The binder covers a largely helical surface of its target, a DUF2285 domain-containing protein from Sphingomonadaceae. Nonpolar side chains make up most of this surface, with charged residues and glycine-containing loops among them. The binder is a helical minibinder of 93 residues. Every structure and effect described here is predicted, and none comes from a binding measurement.

Target: MRIKMSEVMDVAPGVGTSVTDYDRRHLALYAALLDADAAQTCWREAAATLMHLDPSNEKAEVCWKSHLERARWIVGDGLADAVAMFGSGSASSA

Starting binder: SRRIRLTVRGIRSVLRAYRNGKISLEELKAILRIFIYAIIKDADIAELILYPRDPRFGIDILRLLEALQRFIEEGSSEARRELERAVEEVLRQ

Predicted structure:
């Protein structure tokens, strides 16, 4: 049963916008995209294998790139927001 | 190191949420995988080796990373307790 990837949006939330419930539901995808990027996997392979996209589709590269950039932001400049959203102390981070 | 401490406080918070039944084991593991990346990105291993300003902190970070990986693999209560201990050592300063 493969229900994890059925709700991947065409474009991830924008870099710099607050961490959302969408991000929380796709943390495993974000980790996988970061793994593939560190291994220097080409985007066509990553999009096809991790996101189940057709790399010949015009939108596939945008979808892959936006999600990778979102993942990078979360582990970098967005980290404080991510910590606030995911923990039991989320109310204190407002 | 401020970003590392922020991340480790985040780890403590999500472990607490898990113990209180607020998140599932699968949710916890996904969050911890992301936080490992945040630590690795910010912990410049080469800098720790070349300019060791606090060697104890570097050792504590390596032990934390090992405990994180073990817990993600095993999910056992023993692994979780070791992870909690490693978190406290980093935050003790």

Each mutant carries one edit to the binder and is compared with the template, meaning the best design up to that point.

## Mutant 1: Ile34Val

If Ile34Val were the only difference from the template, would predicted binding remain the same? No, it would decrease. Ile34, in the binder's second helix, rests against the target's Leu27, Tyr30 and Ala31. Valine, one carbon shorter, no longer reaches Tyr30. Although binder Ala30 picks up target Ala28, the lost reach probably matters more.

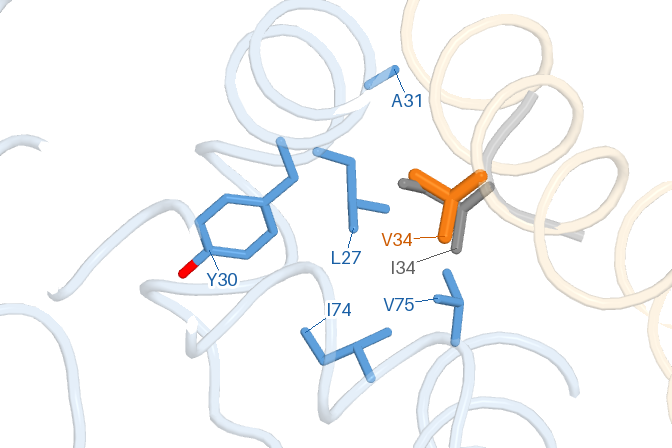
Ile34Val beside target Leu27, Tyr30, Ala31, Ile74 and Val75, with the old side chain gray, the new one orange and the target's residues blue. Dashes in these pictures mark polar contacts in a single prediction; some don't hold up in repeat predictions, and the text doesn't count them.

## Mutant 2: Leu6Glu

Does Leu6Glu help or hurt predicted binding? It hurts. Leu6, in the first helix, lies on the target's Leu79, Ala80 and Val83, whereas glutamate only grazes Val83. Elsewhere, binder Thr7 gains target Leu79, and target Val75 trades binder Lys41 for Ile34. A charged group is likely a poor partner for this nonpolar patch.

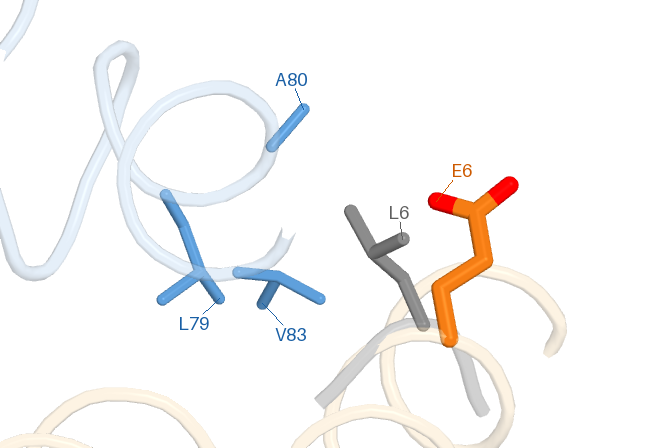
Leu6Glu with target Leu79, Ala80 and Val83.

## Mutant 3: Leu6Phe

Leu6Phe: keep or toss, binding-wise? Toss; predicted binding worsens. Phenylalanine retains the target's Ala80 and Val83 but misses Leu79. Binder Tyr37 also sits less closely against target Asp35, and binder Ala38 loses target Val75. Since the ring is nonpolar too, the patch seems to need leucine's shape as well as its greasiness.

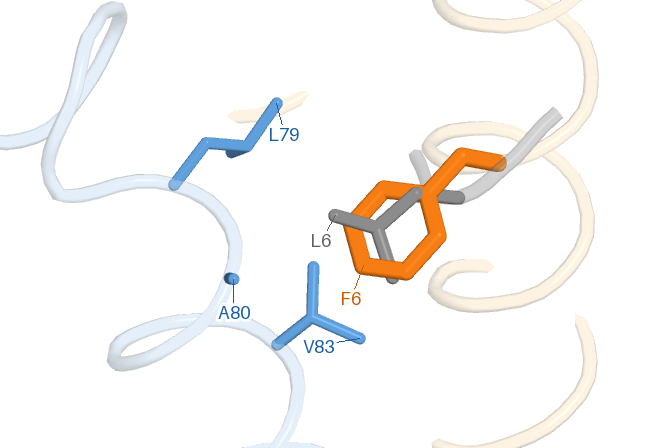
Leu6Phe alongside target Leu79, Ala80 and Val83.

## Mutant 4: Arg3Ala

Does Arg3Ala strengthen the binder's modelled hold on the target? No, the hold gets weaker. Arg3, near the start of the first helix, hydrogen-bonds to the backbone of Gly76 in a target loop. Alanine's side chain cannot form that bond and merely brushes target Leu79, which plausibly explains the loss.

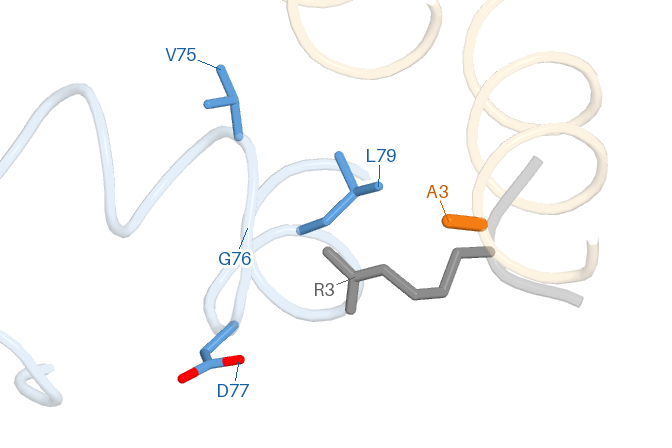
Arg3Ala with target Val75, Gly76, Asp77 and Leu79.

## Mutant 5: Gly10Phe

With Gly10Phe as the only change, would predicted binding stay level? No, it would fall sharply. Gly10, in the first helix, makes only glancing contact with the target's Val83. With phenylalanine there, the binder cannot be placed reliably, so its new contacts are unknown. One likely reading is that the helices approach too closely to admit a ring.

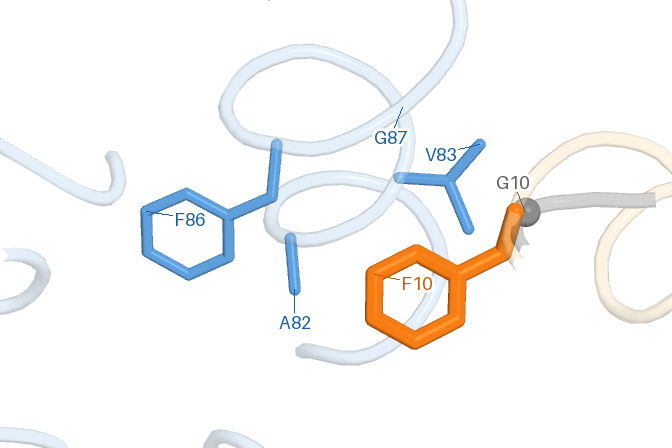
Gly10Phe with target Ala82, Val83, Phe86 and Gly87.

## Mutant 6: Tyr37His

Is Tyr37His expected to help or hurt? It helps greatly, and this mutant becomes the template. Tyr37, in the second helix, touches the target's Leu34, Asp35 and Val75, and hydrogen-bonds to both the side chain and the backbone of Asp35. Histidine stays against Leu34 and Asp35 and keeps the side-chain bond, but gives up Val75 and the backbone bond. Binder Ala30 gains target Ala28.

These contacts do not explain so large a gain. Perhaps the smaller polar ring fits more comfortably beside the aspartate.

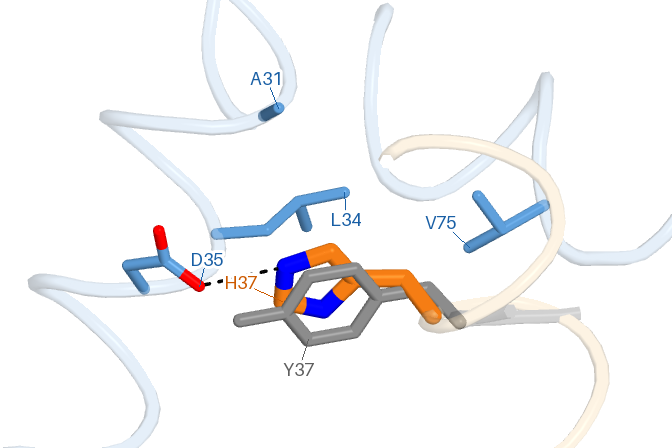
Tyr37His with target Ala31, Leu34, Asp35 and Val75.

## Mutant 7: Ala30Phe

Should Ala30Phe be kept or tossed? Toss it; predicted binding worsens greatly. Ala30, in the second helix, sits against the target's Leu27 and Ala28, and so does phenylalanine. The unchanged partners offer no explanation, but a large ring may crowd a spot that a methyl group already fills.

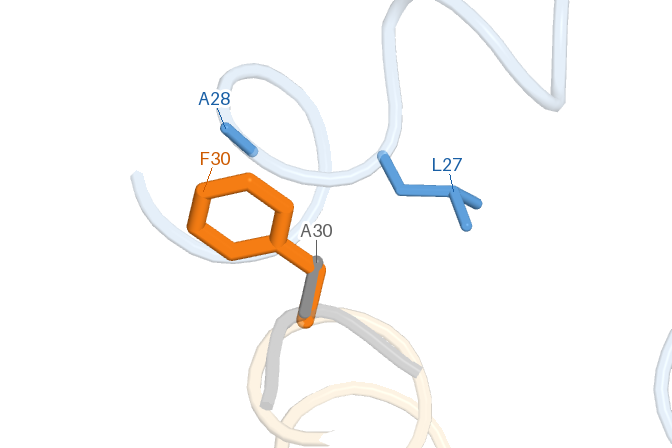
Ala30Phe with target Leu27 and Ala28.

## Mutant 8: Ser13Glu

Does Ser13Glu strengthen predicted binding? No, binding stays about the same, and the template keeps serine. Both side chains lie against the target's Gly87 from the binder's first helix. Glutamate finds no charged partner, and there is apparently room for its extra length.

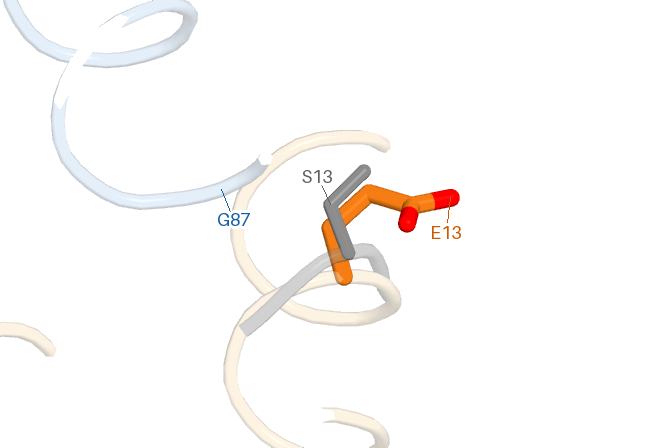
Ser13Glu next to target Gly87.

## Mutant 9: Gln93Ala

If only Gln93Ala set a design apart from the template, would predicted binding remain the same? Yes, roughly, so the edit is not adopted. Gln93 is the binder's last residue, and neither it nor alanine makes lasting contact with the target. Trimming it presumably leaves the interface alone.

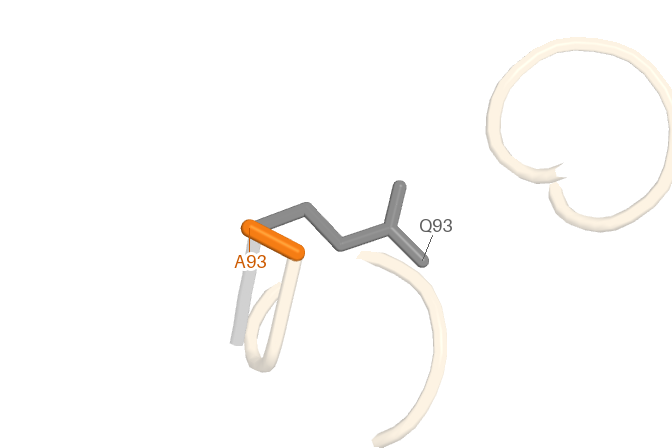
Gln93Ala, with no target residue near enough to draw.

## Mutant 10: Ala30Leu

Does Ala30Leu help or hurt in the prediction? It hurts. Leucine meets the target's Leu27 and Ala28, just as alanine does. The penalty is milder than with phenylalanine, which suggests a tight space where the cost rises with side-chain size.

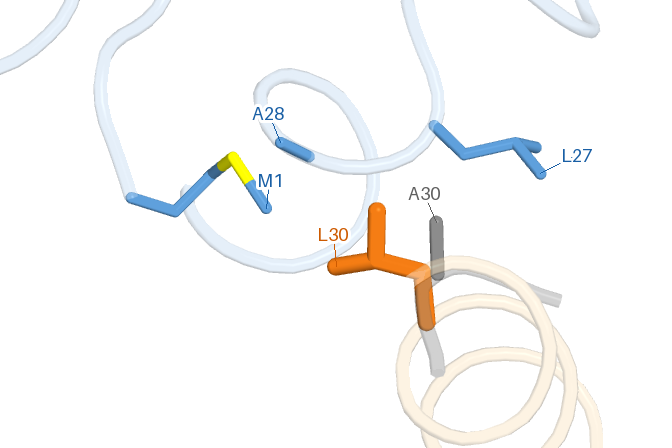
Ala30Leu with target Met1, Leu27 and Ala28.

## Mutant 11: Ile31Met

Ile31Met: keep or toss? Keep; predicted binding improves, and the template now carries Met31 along with His37. Isoleucine and methionine both reach from the second helix to the target's Leu27 and Phe86, so no new partner accounts for the gain. Methionine is unbranched and flexible, and may settle more snugly between these nonpolar side chains.

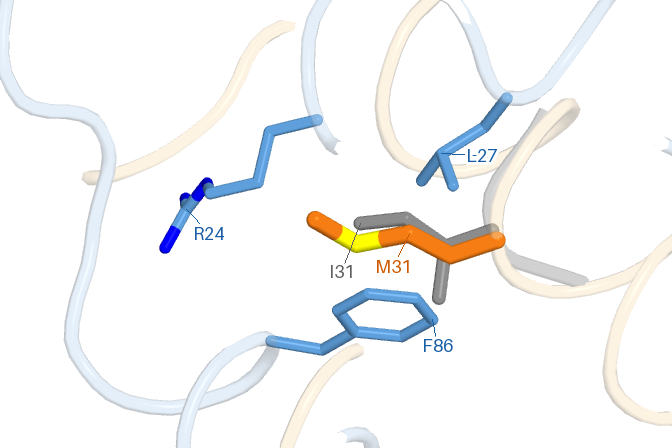
Ile31Met with target Arg24, Leu27 and Phe86.

## Mutant 12: Ile49Ala

Is Ile49Ala predicted to strengthen binding? No, binding is about the same, and isoleucine stays. Position 49 belongs to the binder's third helix and has no persistent target contact before or after the edit. This outcome says little about what isoleucine does for the binder's own stability.

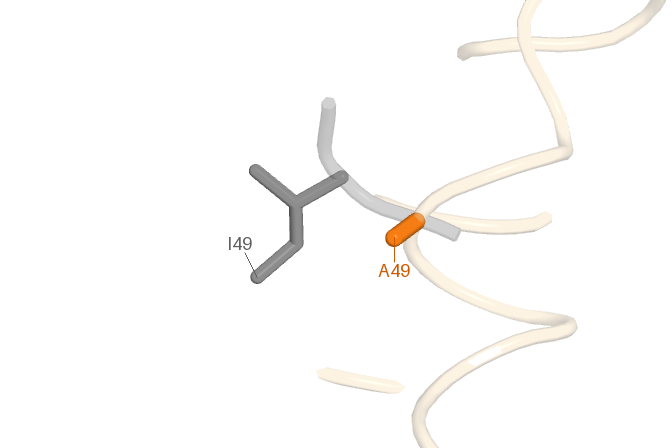
Ile49Ala, with the old binder laid onto the new pose and no target residue close enough to show.

## Mutant 13: Asp60Ala

Would computed binding remain the same with Asp60Ala alone? Yes, approximately, and the template is unchanged. Neither aspartate nor alanine engages the target from this site in the fourth helix. Elsewhere, the template's salt bridge between binder Glu27 and target Arg24 disappears, hinting that it contributes little.

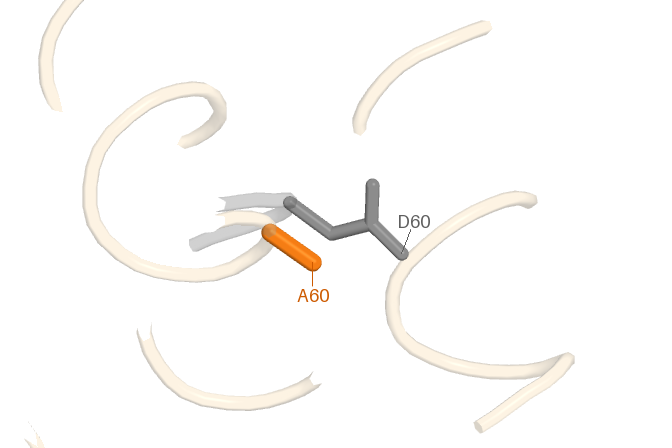
Asp60Ala, with no target residue within drawing range.

## Mutant 14: Glu26Asp

Does Glu26Asp help or hurt modelled binding? Neither, to any clear degree, so glutamate stays. Although Glu26 is in the second helix, it has no regular partner on the target. Aspartate offers the same charge on a shorter side chain and finds none either.

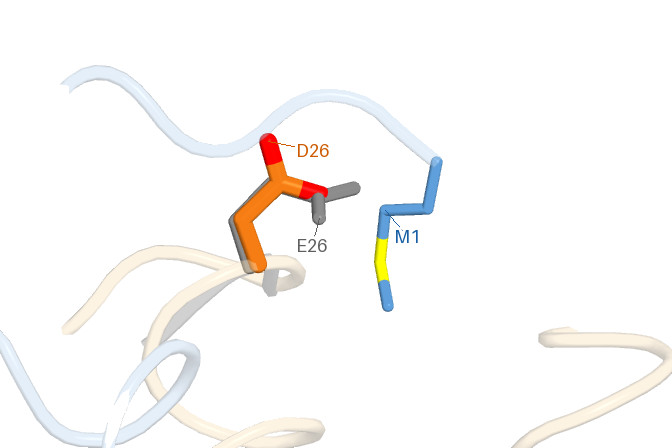
Glu26Asp near target Met1.

## Mutant 15: Ile34Thr

Is Ile34Thr one to keep or to toss? Toss; predicted binding is far worse. Isoleucine's contacts with the target's Leu27, Tyr30 and Ala31 give way to a complex too uncertain to interpret. Threonine is about the size of valine, which also weakened predicted binding, but has a hydroxyl in place of a methyl. The site therefore appears to need both bulk and nonpolar character.

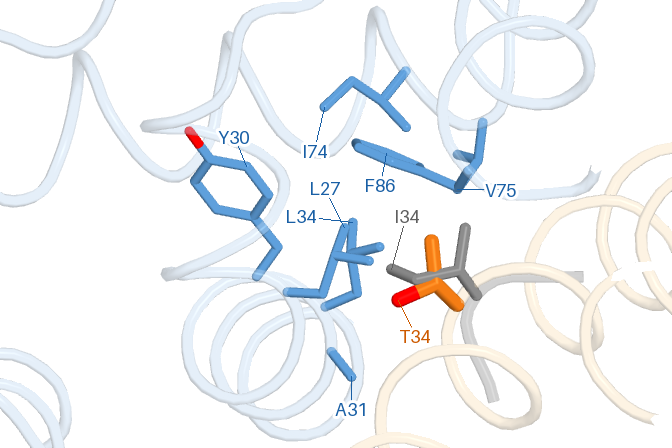
Ile34Thr with target Leu27, Tyr30, Ala31, Leu34, Ile74, Val75 and Phe86.

## Mutant 16: His37Thr

Does His37Thr strengthen the predicted interaction? No, it gets weaker. Threonine keeps the target's Leu34 and picks up Val75, but loses histidine's contact and hydrogen bond with Asp35. Binder Lys41 also leaves target Val75. Reaching Asp35 probably matters, though it cannot be the whole story, since tyrosine bonds to it too and fares far worse than histidine.

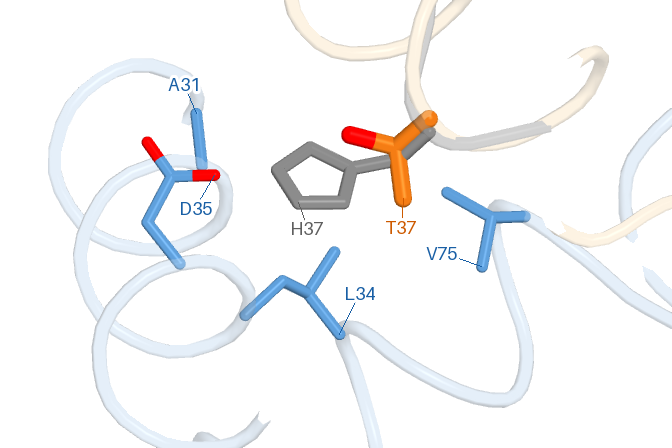
His37Thr with target Ala31, Leu34, Asp35 and Val75.

## Mutant 17: Glu26Gln

If Glu26Gln were the sole difference, would predicted binding hold steady? Yes, more or less, and the edit is not carried forward. Glutamine removes the charge and, like glutamate, forms no lasting contact with the target. Together with the aspartate mutant, this suggests that neither the exact length nor the charge matters much here.

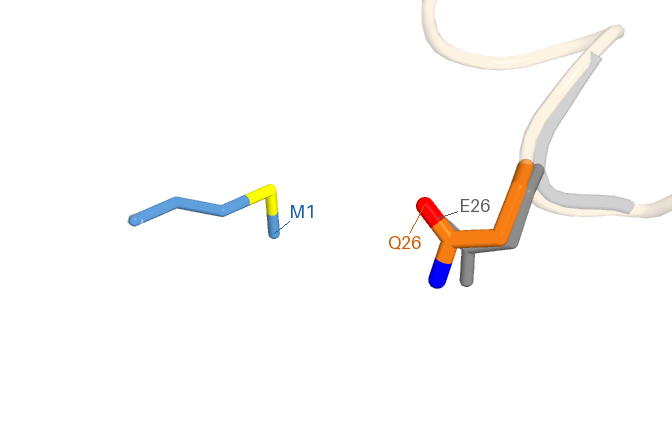
Glu26Gln near target Met1.

## Mutant 18: Phe35Val

Is Phe35Val predicted to help or hurt? It hurts. Phe35, in the second helix, spans the target's Leu79, Val83 and Phe86, and valine holds none of them. Binder Leu6 also loses target Leu79, Ala80 and Val83. Binder Thr7, Val14 and Glu27 gain target Leu79, Val83 and Phe86, respectively, without making up the difference. The ring seems both to fill this patch and to help position the first helix.

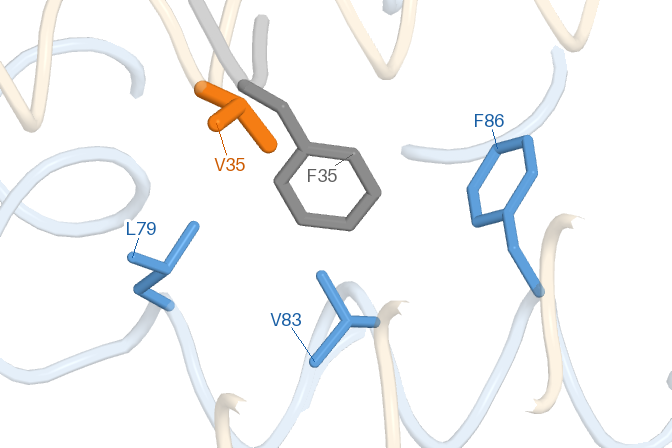
Phe35Val with target Leu79, Val83 and Phe86.

## Mutant 19: Ile23Leu

Ile23Leu: keep or toss, for binding? Either would do, as predicted binding is about the same; the template retains isoleucine. Ile23, in a binder loop, rests on the target's Gly89, while leucine only skims target Arg24. The salt bridge from binder Glu27 to Arg24 is lost again at no clear cost, so this edge of the interface looks tolerant.

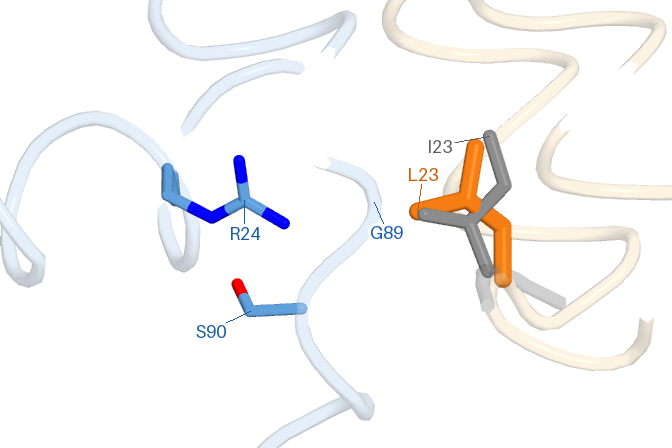
Ile23Leu with target Arg24, Gly89 and Ser90.

## What the target wants

The best design overall combines Tyr37His and Ile31Met. It is predicted to bind far better than the starting binder, and its interface is modelled with confidence.

Final binder: SRRIRLTVRGIRSVLRAYRNGKISLEELKAMLRIFIHAIIKDADIAELILYPRDPRFGIDILRLLEALQRFIEEGSSEARRELERAVEEVLRQ

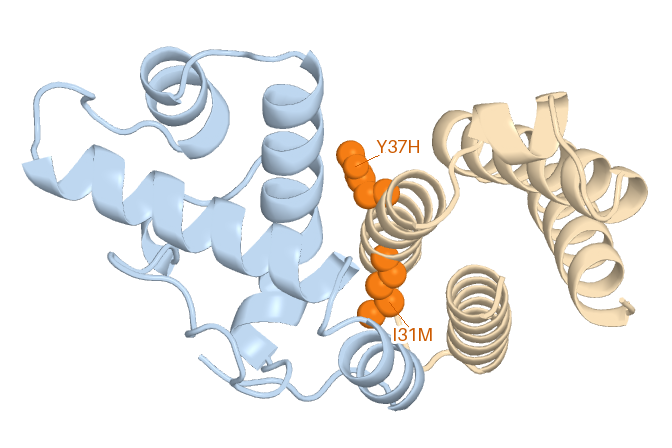
The whole final complex, with the target pale blue, the binder pale orange and the side chains that differ from the start as orange spheres.

The predictions favor a closely fitted nonpolar core. On the binder, that means isoleucine at 34 against target Leu27, Tyr30 and Ala31, and flexible methionine at 31 against target Leu27 and Phe86. It also means a large ring at 35 and leucine at 6, which share the patch around target Leu79 and Val83.

Among polar contacts, they favor histidine at binder position 37, bonded to target Asp35, and arginine at 3, reaching the backbone of target Gly76. Binder Arg33, which forms a salt bridge with Asp35, and Ala38 and Lys41, which touch target Val75, also belong to the interface but are untested. Binder positions 13, 23, 26, 49, 60 and 93 tolerate the substitutions tried, with no predicted gain.

The predictions argue against adding bulk at binder Gly10 or Ala30, shrinking Ile34 or Phe35, putting a charge or a ring at position 6, and introducing a polar group at 34.